The starting design was a 122-residue nanobody (VHH) against a YhcH/YjgK/YiaL family protein from Paenibacillus. All structures and binding effects described here were computed, not measured.

Target sequence: MIWGDLEHWEEEKHAYHPALQKAIQYLIKTDLDNAEVGTYPIQGDDMYAMVQAPVTVIRAERKSEHHAKYIDVQYLIGGGEELQVVGRQSRGNRSVENELESKDYELYDEVAGENEITLTPGMFVVYFPNDLHRPVCGRLGGIKLKKVVIKINKSLLGL

Starting nanobody: QVQLVESGGALVQPGGSLRLSCAASGFALSGYWVRWYRQAPGKEREWVATIGVTGRLIAYEDSVKGRFTISRDDARNTVYLQMNSLKPEDTAVYYCAKGGGYLYELGGPGSWGQGTQVTVSS

Here is the predicted structure of the unmutated complex.
């Protein structure tokens, strides 16, 4: 996973794969605060943005997930802090739902060695296929966020 | 009242310069990204430039790189677009929009200004 801050993009962008740079450029140029909730193509089915307005829950109420086909670039637009609880698929204890072929996700209840990161508005995180994450968490829950999830077909990175 | 107001649009000759202002009232512009967009008659609104909350992130659309400079003055609660070497194809209504940054407040009234007309013609 990569944990970044869009404010430092100009200094750091050369360290990112071109497909990730294209996704970050979408965040830079788009009026995200006023974008309606929905799905927006960036590069056909290979790259698209999902604008979301979810409500946080405590981490105990969120299953951990990963994807086999698409990489996530998750960007926090605003509303509050988002806790992301992160782990490794290889360190997952028990899969409780596997829809990888049909819906590109697999869910876990317990995950060994989880860590918590706090996203504030303007931060982003990149999740590769082996990155387990519990998104849209909060200390107390009940905070309305606005966020973008950019889905990138891993084939664009040669993965 | 949360509001963004663009100003500084005018009629200029090709090769001329203008400085547009995006002034905020009713809130502090510090902590927000500001983006400039433009819309020519009969065309879709297009992105022009972005400035981040500290001014470290600055990005331009390819056709304006080297000619336009975005800047911010948080003490004056204003973002500027300095436009040099203007061309007829720069003719448009220019809009500023706030969004993103470290503030938790989501968009709402005053997220866009009403626009300012720039006309480049001999």
């Amino acid at each position: 996973m990569i944990w970044g801050d869009l404010e430092h993009w100009e200094e750091e962008k050369h360290a990112y794969h071109p497909a990730l740079q294209k996704a970050i450029q979408y965040l830079i140029k788009t009026d995200l605060d006023n974008a309606e909730v929905g799905t927006y193509p960036i590069q056909g089915d290979d790259m698209y943005a999902m604008v979301q307005a979810p409500v946080t829950v405590i981490r105990a109420e969120r299953k951990s997930e990963h994807h086999a086909k698409y990489i996530d670039v998750q960007y926090l637009i605003g509303g509050g802090e988002e806790l992301q609880v992160v782990g490794r698929q290889s360190r997952g204890n028990r899969s409780v739902e596997n829809e990888l072929e049909s819906k590109d996700y697999e869910l876990y209840d317990e995950v060994a060695g989880e860590n918590e990161i706090t996203l504030t508005p303007g931060m982003f995180v990149v999740y590769f296929p082996n990155d387990l994450h519990r998104p849209v968490c909060g200390r107390l829950g009940g905070i309305k966020l606005k966020k973008v999830v950019i889905k990138i077909n891993k084939s664009l990175l040669g993965l | 009242q949360v509001q963004l107001v663009e100003s500084g649009g005018a009629l200029v000759q090709p090769g001329g310069s203008l400085r547009l202002s995006c002034a905020a009232s009713g809130f502090a512009l510090s902590g927000y990204w500001v983006r400039w967009y433009r819309q020519a008659p009969g065309k879709e609104r297009e992105w022009v430039a972005t400035i981040g909350v500290t001014g470290r992130l600055i990005a331009y659309e390819d056709s304006v790189k080297g000619r336009f400079t975005i800047s911010r003055d948080d003490a004056r609660n204003t973002v500027y677009l300095q436009m040099n070497s203007l061309k007829p194809e720069d003719t448009a209504v220019y809009y500023c929009a706030k969004g993103g940054g470290y503030l938790y407040e989501l968009g709402g009234p005053g997220s866009w200004g009403q626009g300012t007309q720039v006309t480049v013609s001999s």

Residues are numbered sequentially along each chain, not by an antibody scheme, and all substitutions were in the nanobody.

Its CDR2 gathered around target E7, with V53 and T54 donating or accepting hydrogen bonds and L57 lying against target L6, E7 and I28. In the middle of the interface, nanobody R35, Y37 and T50 hydrogen-bonded to the target backbone from L27 to D31, flanked by framework W47 and W112. CDR3 reached target D33 and the stretch from G78 to E81.

Trial 1 combined G99N and Y104K. G99 had grazed target D33, while Y104 had rested on target G80, E81 and P121 and hydrogen-bonded to E81. The pair likely disfavored complex formation strongly, so the starting design remained the parent sequence, the base for further substitutions. The variant could not be placed reliably. Losing the ring or crowding position 99 could each have been responsible.

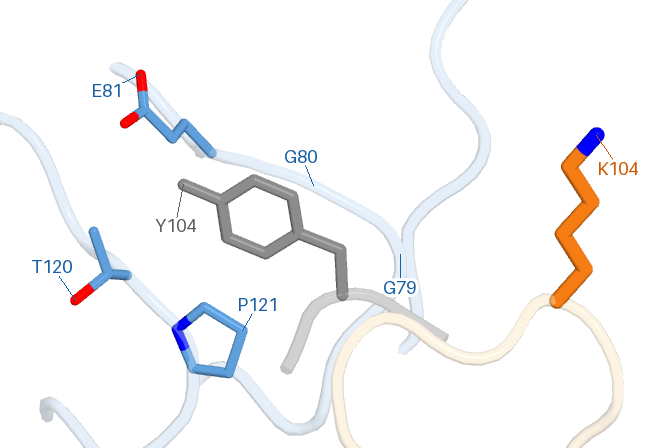
Y104K near target G80, E81 and P121, with the old side chain gray, the new one orange and target residues blue. The close-ups each come from a single predicted structure, whose polar contacts are dashed; the description keeps to bonds found in a majority of the models.

Trial 2 paired W33Y with L106A. W33 had contacted target L6, and L106 had covered target G78, G79 and K146. The predicted outcome for binding was an improvement, and both were carried forward. Y33 still met L6, whereas A106 had no lasting contact. Nanobody R35 let go of target T30, but Y102 settled against target E81, T120 and P121, so a rearranged CDR3 may have outweighed the losses.

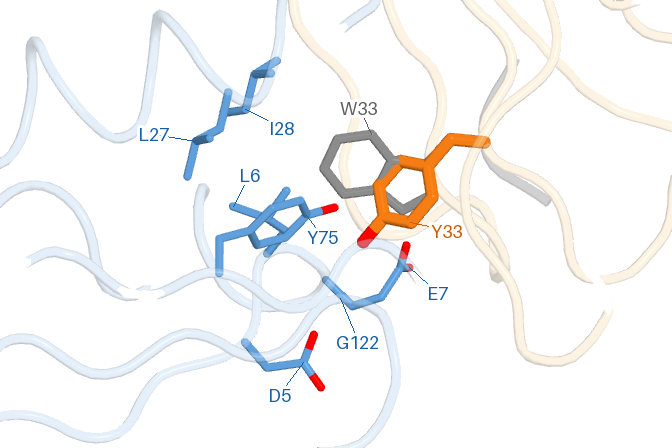
W33Y near target L6, E7 and I28.

Trial 3 made G101H and Y104G. G101 had shared a backbone hydrogen bond with target I77. Y104 now lay against target D33, I77, G78 and K146, hydrogen-bonding to K146 and the D33 backbone. Introduced into the parent sequence, the pair produced a predicted loss in binding and was dropped. H101 only brushed target I77 and P121, and G104 formed a backbone hydrogen bond with target G79, probably too little to replace a well-seated tyrosine.

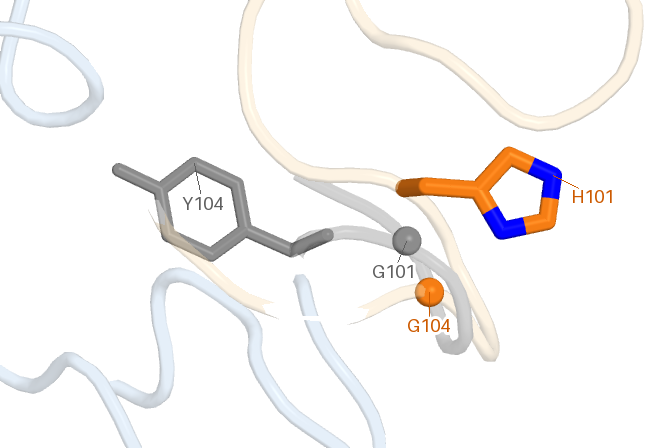
Y104G and G101H in the nanobody.

Trial 4 tested G100L alone, at a glycine whose backbone had hydrogen-bonded to target D33. The computed binding call was a large loss, and glycine stayed. The leucine reached target I77, but nanobody Y104 lost its hold on D33 and its hydrogen bond to target K146, picking up target K144. The added bulk probably displaced the loop.

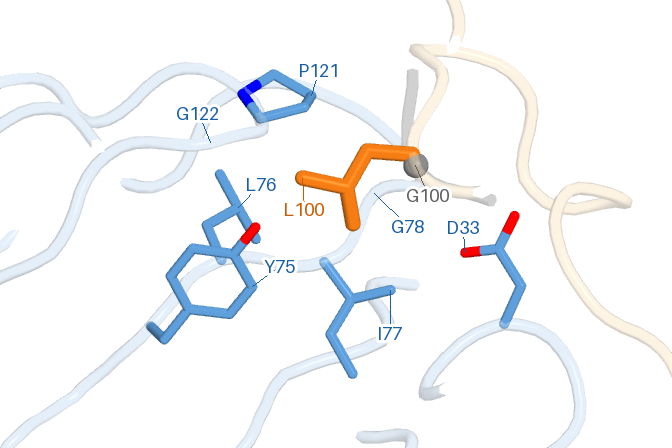
G100L near target D33, Y75 and I77.

Trial 5 brought together Y33L, G101H, Y102M and L103S. Y33 had touched target L6, G101 the backbone of target I77, and Y102 target G80, E81, T120 and P121; L103 had no regular partner. The set likely favored complex formation and entered the parent sequence. L33 only skimmed L6, M102 kept much of the tyrosine's packing, and H101 bonded backbone to backbone with target G79. Nanobody Y104 loosened its grip, while R35 gained a salt bridge to target D31. That charge pairing may have helped, though no single substitution could be credited.

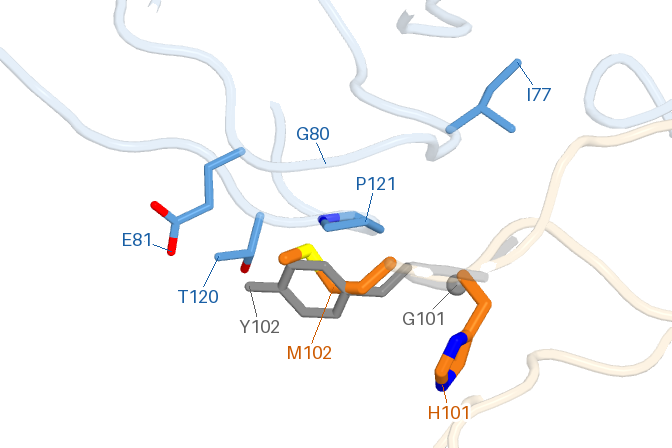
Y102M and G101H near target I77, E81 and P121.

Trial 6 applied Y104G alone, to a tyrosine that now hydrogen-bonded to target N34. The modelled outcome was improved binding, and the glycine was kept. G104 took over the backbone bond to target G79 from H101, and nanobody G55 gained one to target E7, although M102 lost some packing. Compared with trial 3, the tyrosine had less to give up, which may explain why removing it now paid.

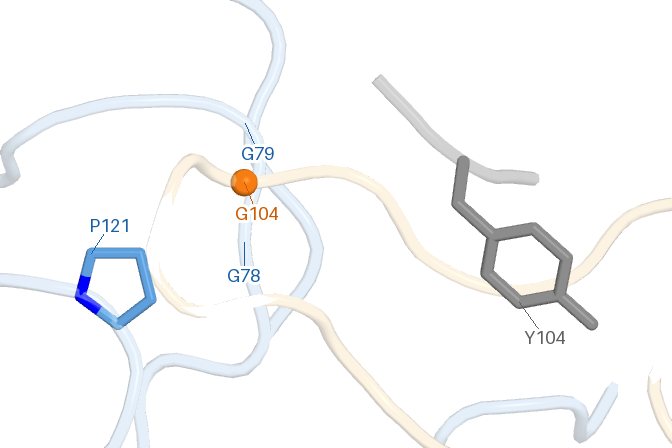
Y104G near target G78, G79 and P121.

Trial 7 joined G52A and G99Y. G52 had sat at the edge of target E7, and G99 had lightly touched target D33 and N34. Together they produced a large predicted loss in binding and were discarded. No dependable arrangement emerged. A glycine with little contact may still matter, because it fits tight spaces and permits unusual backbone angles.

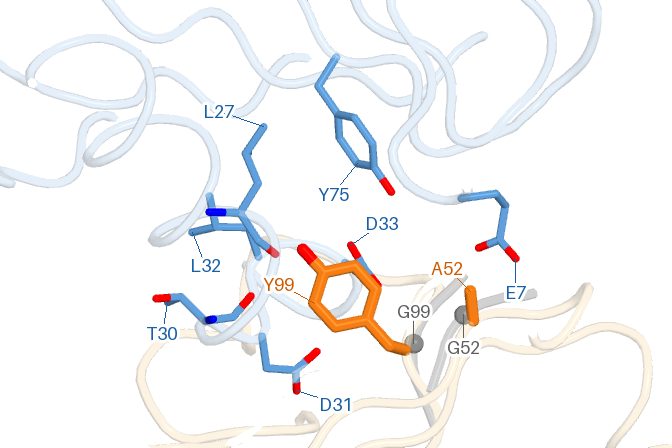
G99Y and G52A near target E7, D31 and D33.

Trial 8 combined L57I and G99R. L57 had nestled against target L6, E7 and I28, with G99 still beside target D33 and N34. The computed call was a large loss of binding, leaving the parent sequence unchanged. The placement was uncertain, as with every replacement of G99, though isoleucine's branching near the backbone may also have fitted poorly.

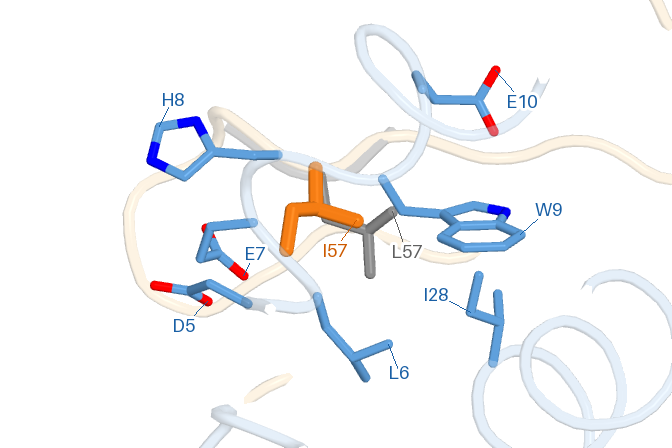
L57I near target L6, E7 and I28.

Trial 9 made L57Y and G104N, altering that same leucine and the glycine bonded to target G79. The pair likely disfavored complex formation by a wide margin and was set aside. The nanobody sat differently, with Y57 against target V57, I58, E61 and G141, and N104 without a stable partner. Either larger residue might have been hard to accommodate at the original site.

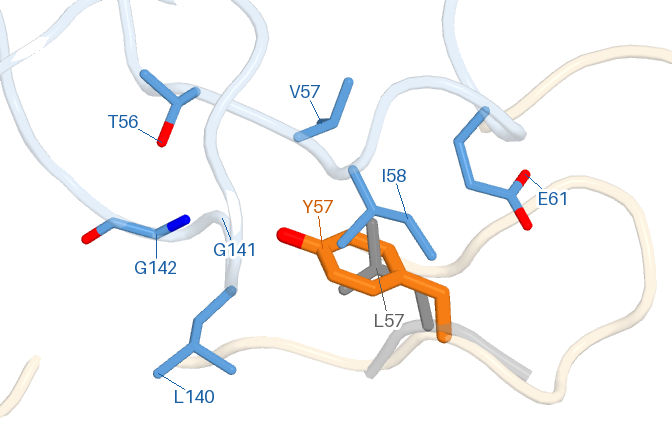
L57Y near target V57, I58 and E61.

Trial 10 paired I58K with A106F. Nanobody I58 had only brushed target E10, and A106 target I77. The predicted outcome for binding was an improvement, and both joined the parent sequence. K58 remained marginal, but F106 lay across target I77, G78 and K146. A flat ring suits the exposed backbone of glycine and the aliphatic parts of its neighbors, making F106 the plausible contributor, although it was not tested alone.

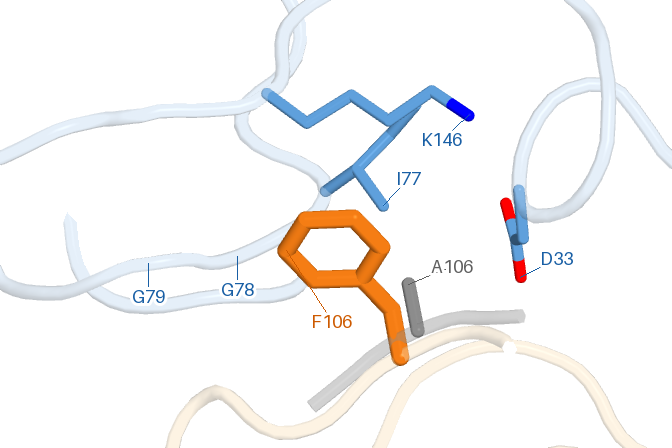
A106F near target I77, G78 and K146.

Trial 11 introduced T54N and L57V. T54 had hydrogen-bonded to target E7 through both backbone and side chain, and L57 had covered target L6, E7 and I28. The substitutions produced a steep predicted loss in binding and were not retained. The complex had no trustworthy geometry. Valine may have been too short for the patch, or asparagine unable to reproduce threonine's bonding.

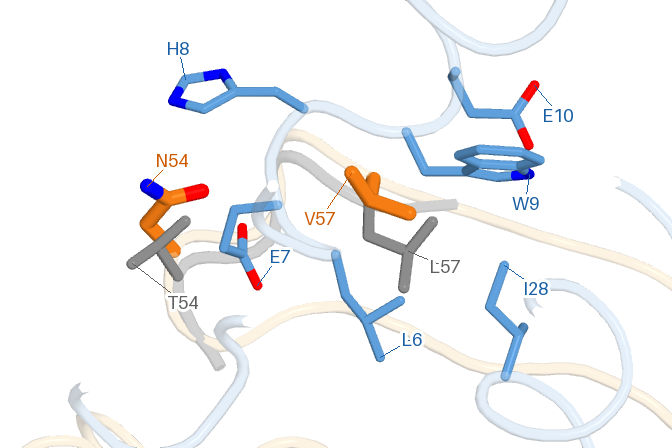
L57V and T54N near target L6, E7 and I28.

Trial 12 combined R35M, T50I, F106W and G107Q. R35 had bonded to the backbone of target L27, I28 and T30 and formed salt bridges with target D31 and D33. T50 had bonded to target I28, F106 had covered the patch around target G78, and G107 had grazed target N34. The computed binding call was a large loss, and none was kept. The nanobody shifted, with I50 on target V57 and the other new residues disengaged. Removing the central hydrogen-bond donors was a plausible cause.

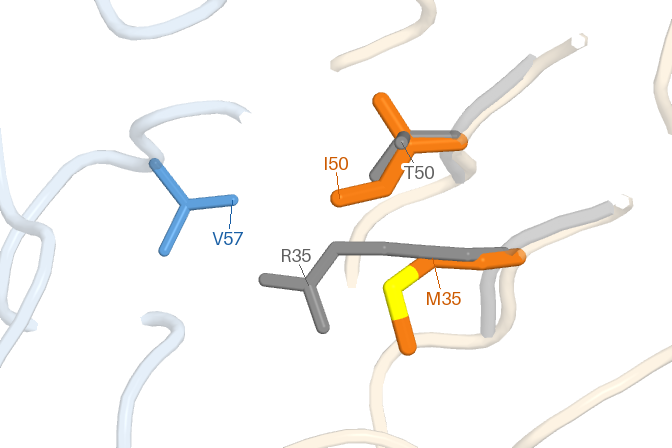
R35M and T50I, with target V57.

Trial 13 made K58I and M102R, at residues that had only skimmed target E10 and P121, respectively. The pair likely left complex formation essentially unaffected, and the parent sequence stood. Both replacements made similarly faint contact, suggesting tolerant positions and supporting the reading that F106 mattered more in trial 10.

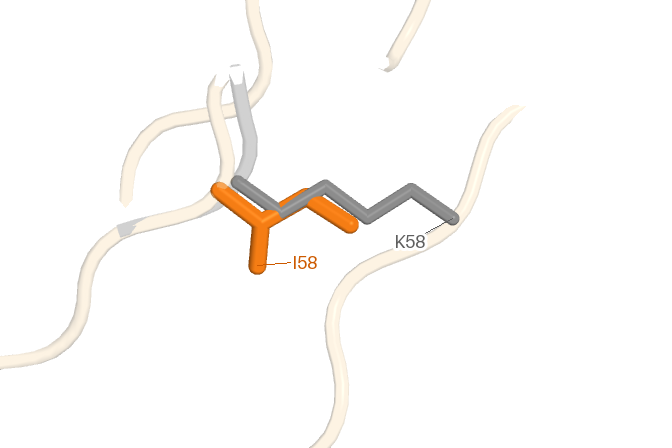
K58I in the nanobody.

Trial 14 grouped G55K, L57V, G100H and S111Y. G55 had brushed target E7 and L57 had occupied its usual patch, while G100 and S111 had hydrogen-bonded to target D33 and N34, respectively. The predicted outcome for binding was a sharp decline, and the set was dropped. With no reliable placement, contacts could not explain it, though changes at 57 and 100 had fared badly before.

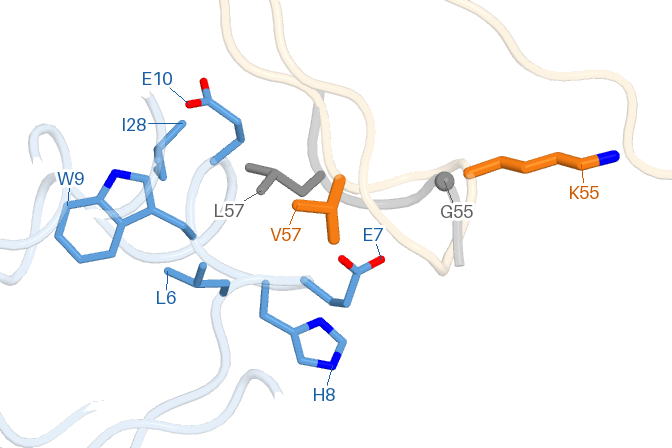
L57V and G55K near target L6, E7 and I28.

Trial 15 paired T50H with R56K. T50 had touched target I28 and bonded to its backbone, and R56 had lain along target E7 and H8. In the parent sequence they produced a large computed loss in binding, and neither was kept. The nanobody moved, bringing H50 to target V57 and leaving K56 free. Histidine may have been too bulky for threonine's place, but the two effects were not separated.

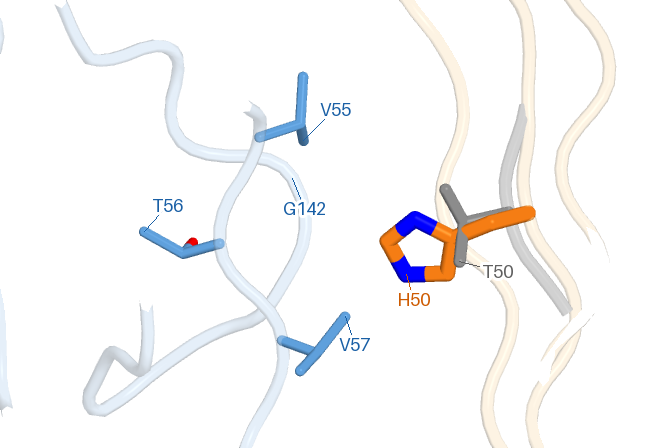
T50H near target T56, V57 and G142.

The best design was therefore the one from trial 10, predicted to bind far better than the start. It differed by W33L, I58K, G101H, Y102M, L103S, Y104G and L106F, and its interface was modelled with confidence.

Final nanobody: QVQLVESGGALVQPGGSLRLSCAASGFALSGYLVRWYRQAPGKEREWVATIGVTGRLKAYEDSVKGRFTISRDDARNTVYLQMNSLKPEDTAVYYCAKGGHMSGEFGGPGSWGQGTQVTVSS

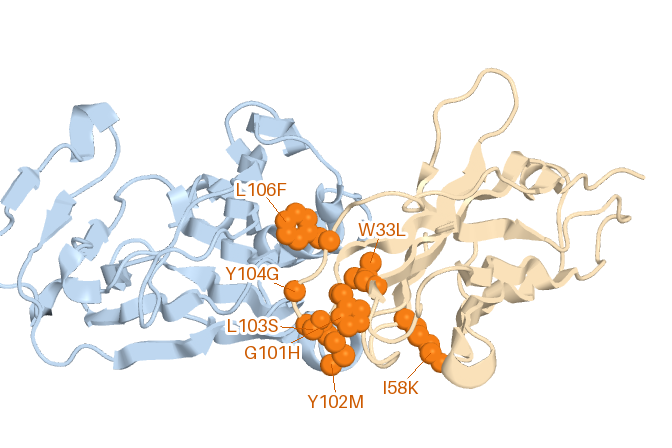
The final complex, with the target pale blue, the nanobody pale orange and side chains that differ from the start as orange spheres.

For this target, the predictions favored a polar center: nanobody R35, Y37 and T50 bonding to the target backbone from L27 to D31, with arginine's charge matching target D31 and D33. In CDR2 they favored T54 and the surrounding backbone holding target E7, and leucine at 57 against target L6 and I28. In CDR3 they favored glycine at 99 and 100 beside target D33, phenylalanine at 106 over target I77, G78 and K146, and glycine at 104 once the tyrosine there had lost its packing. Nanobody positions 33, 58 and 102 accepted varied side chains. The predictions argued against bulk at 100 and against variants that replaced G99, L57 or the central hydrogen-bond donors, although those replacements were only tested alongside others.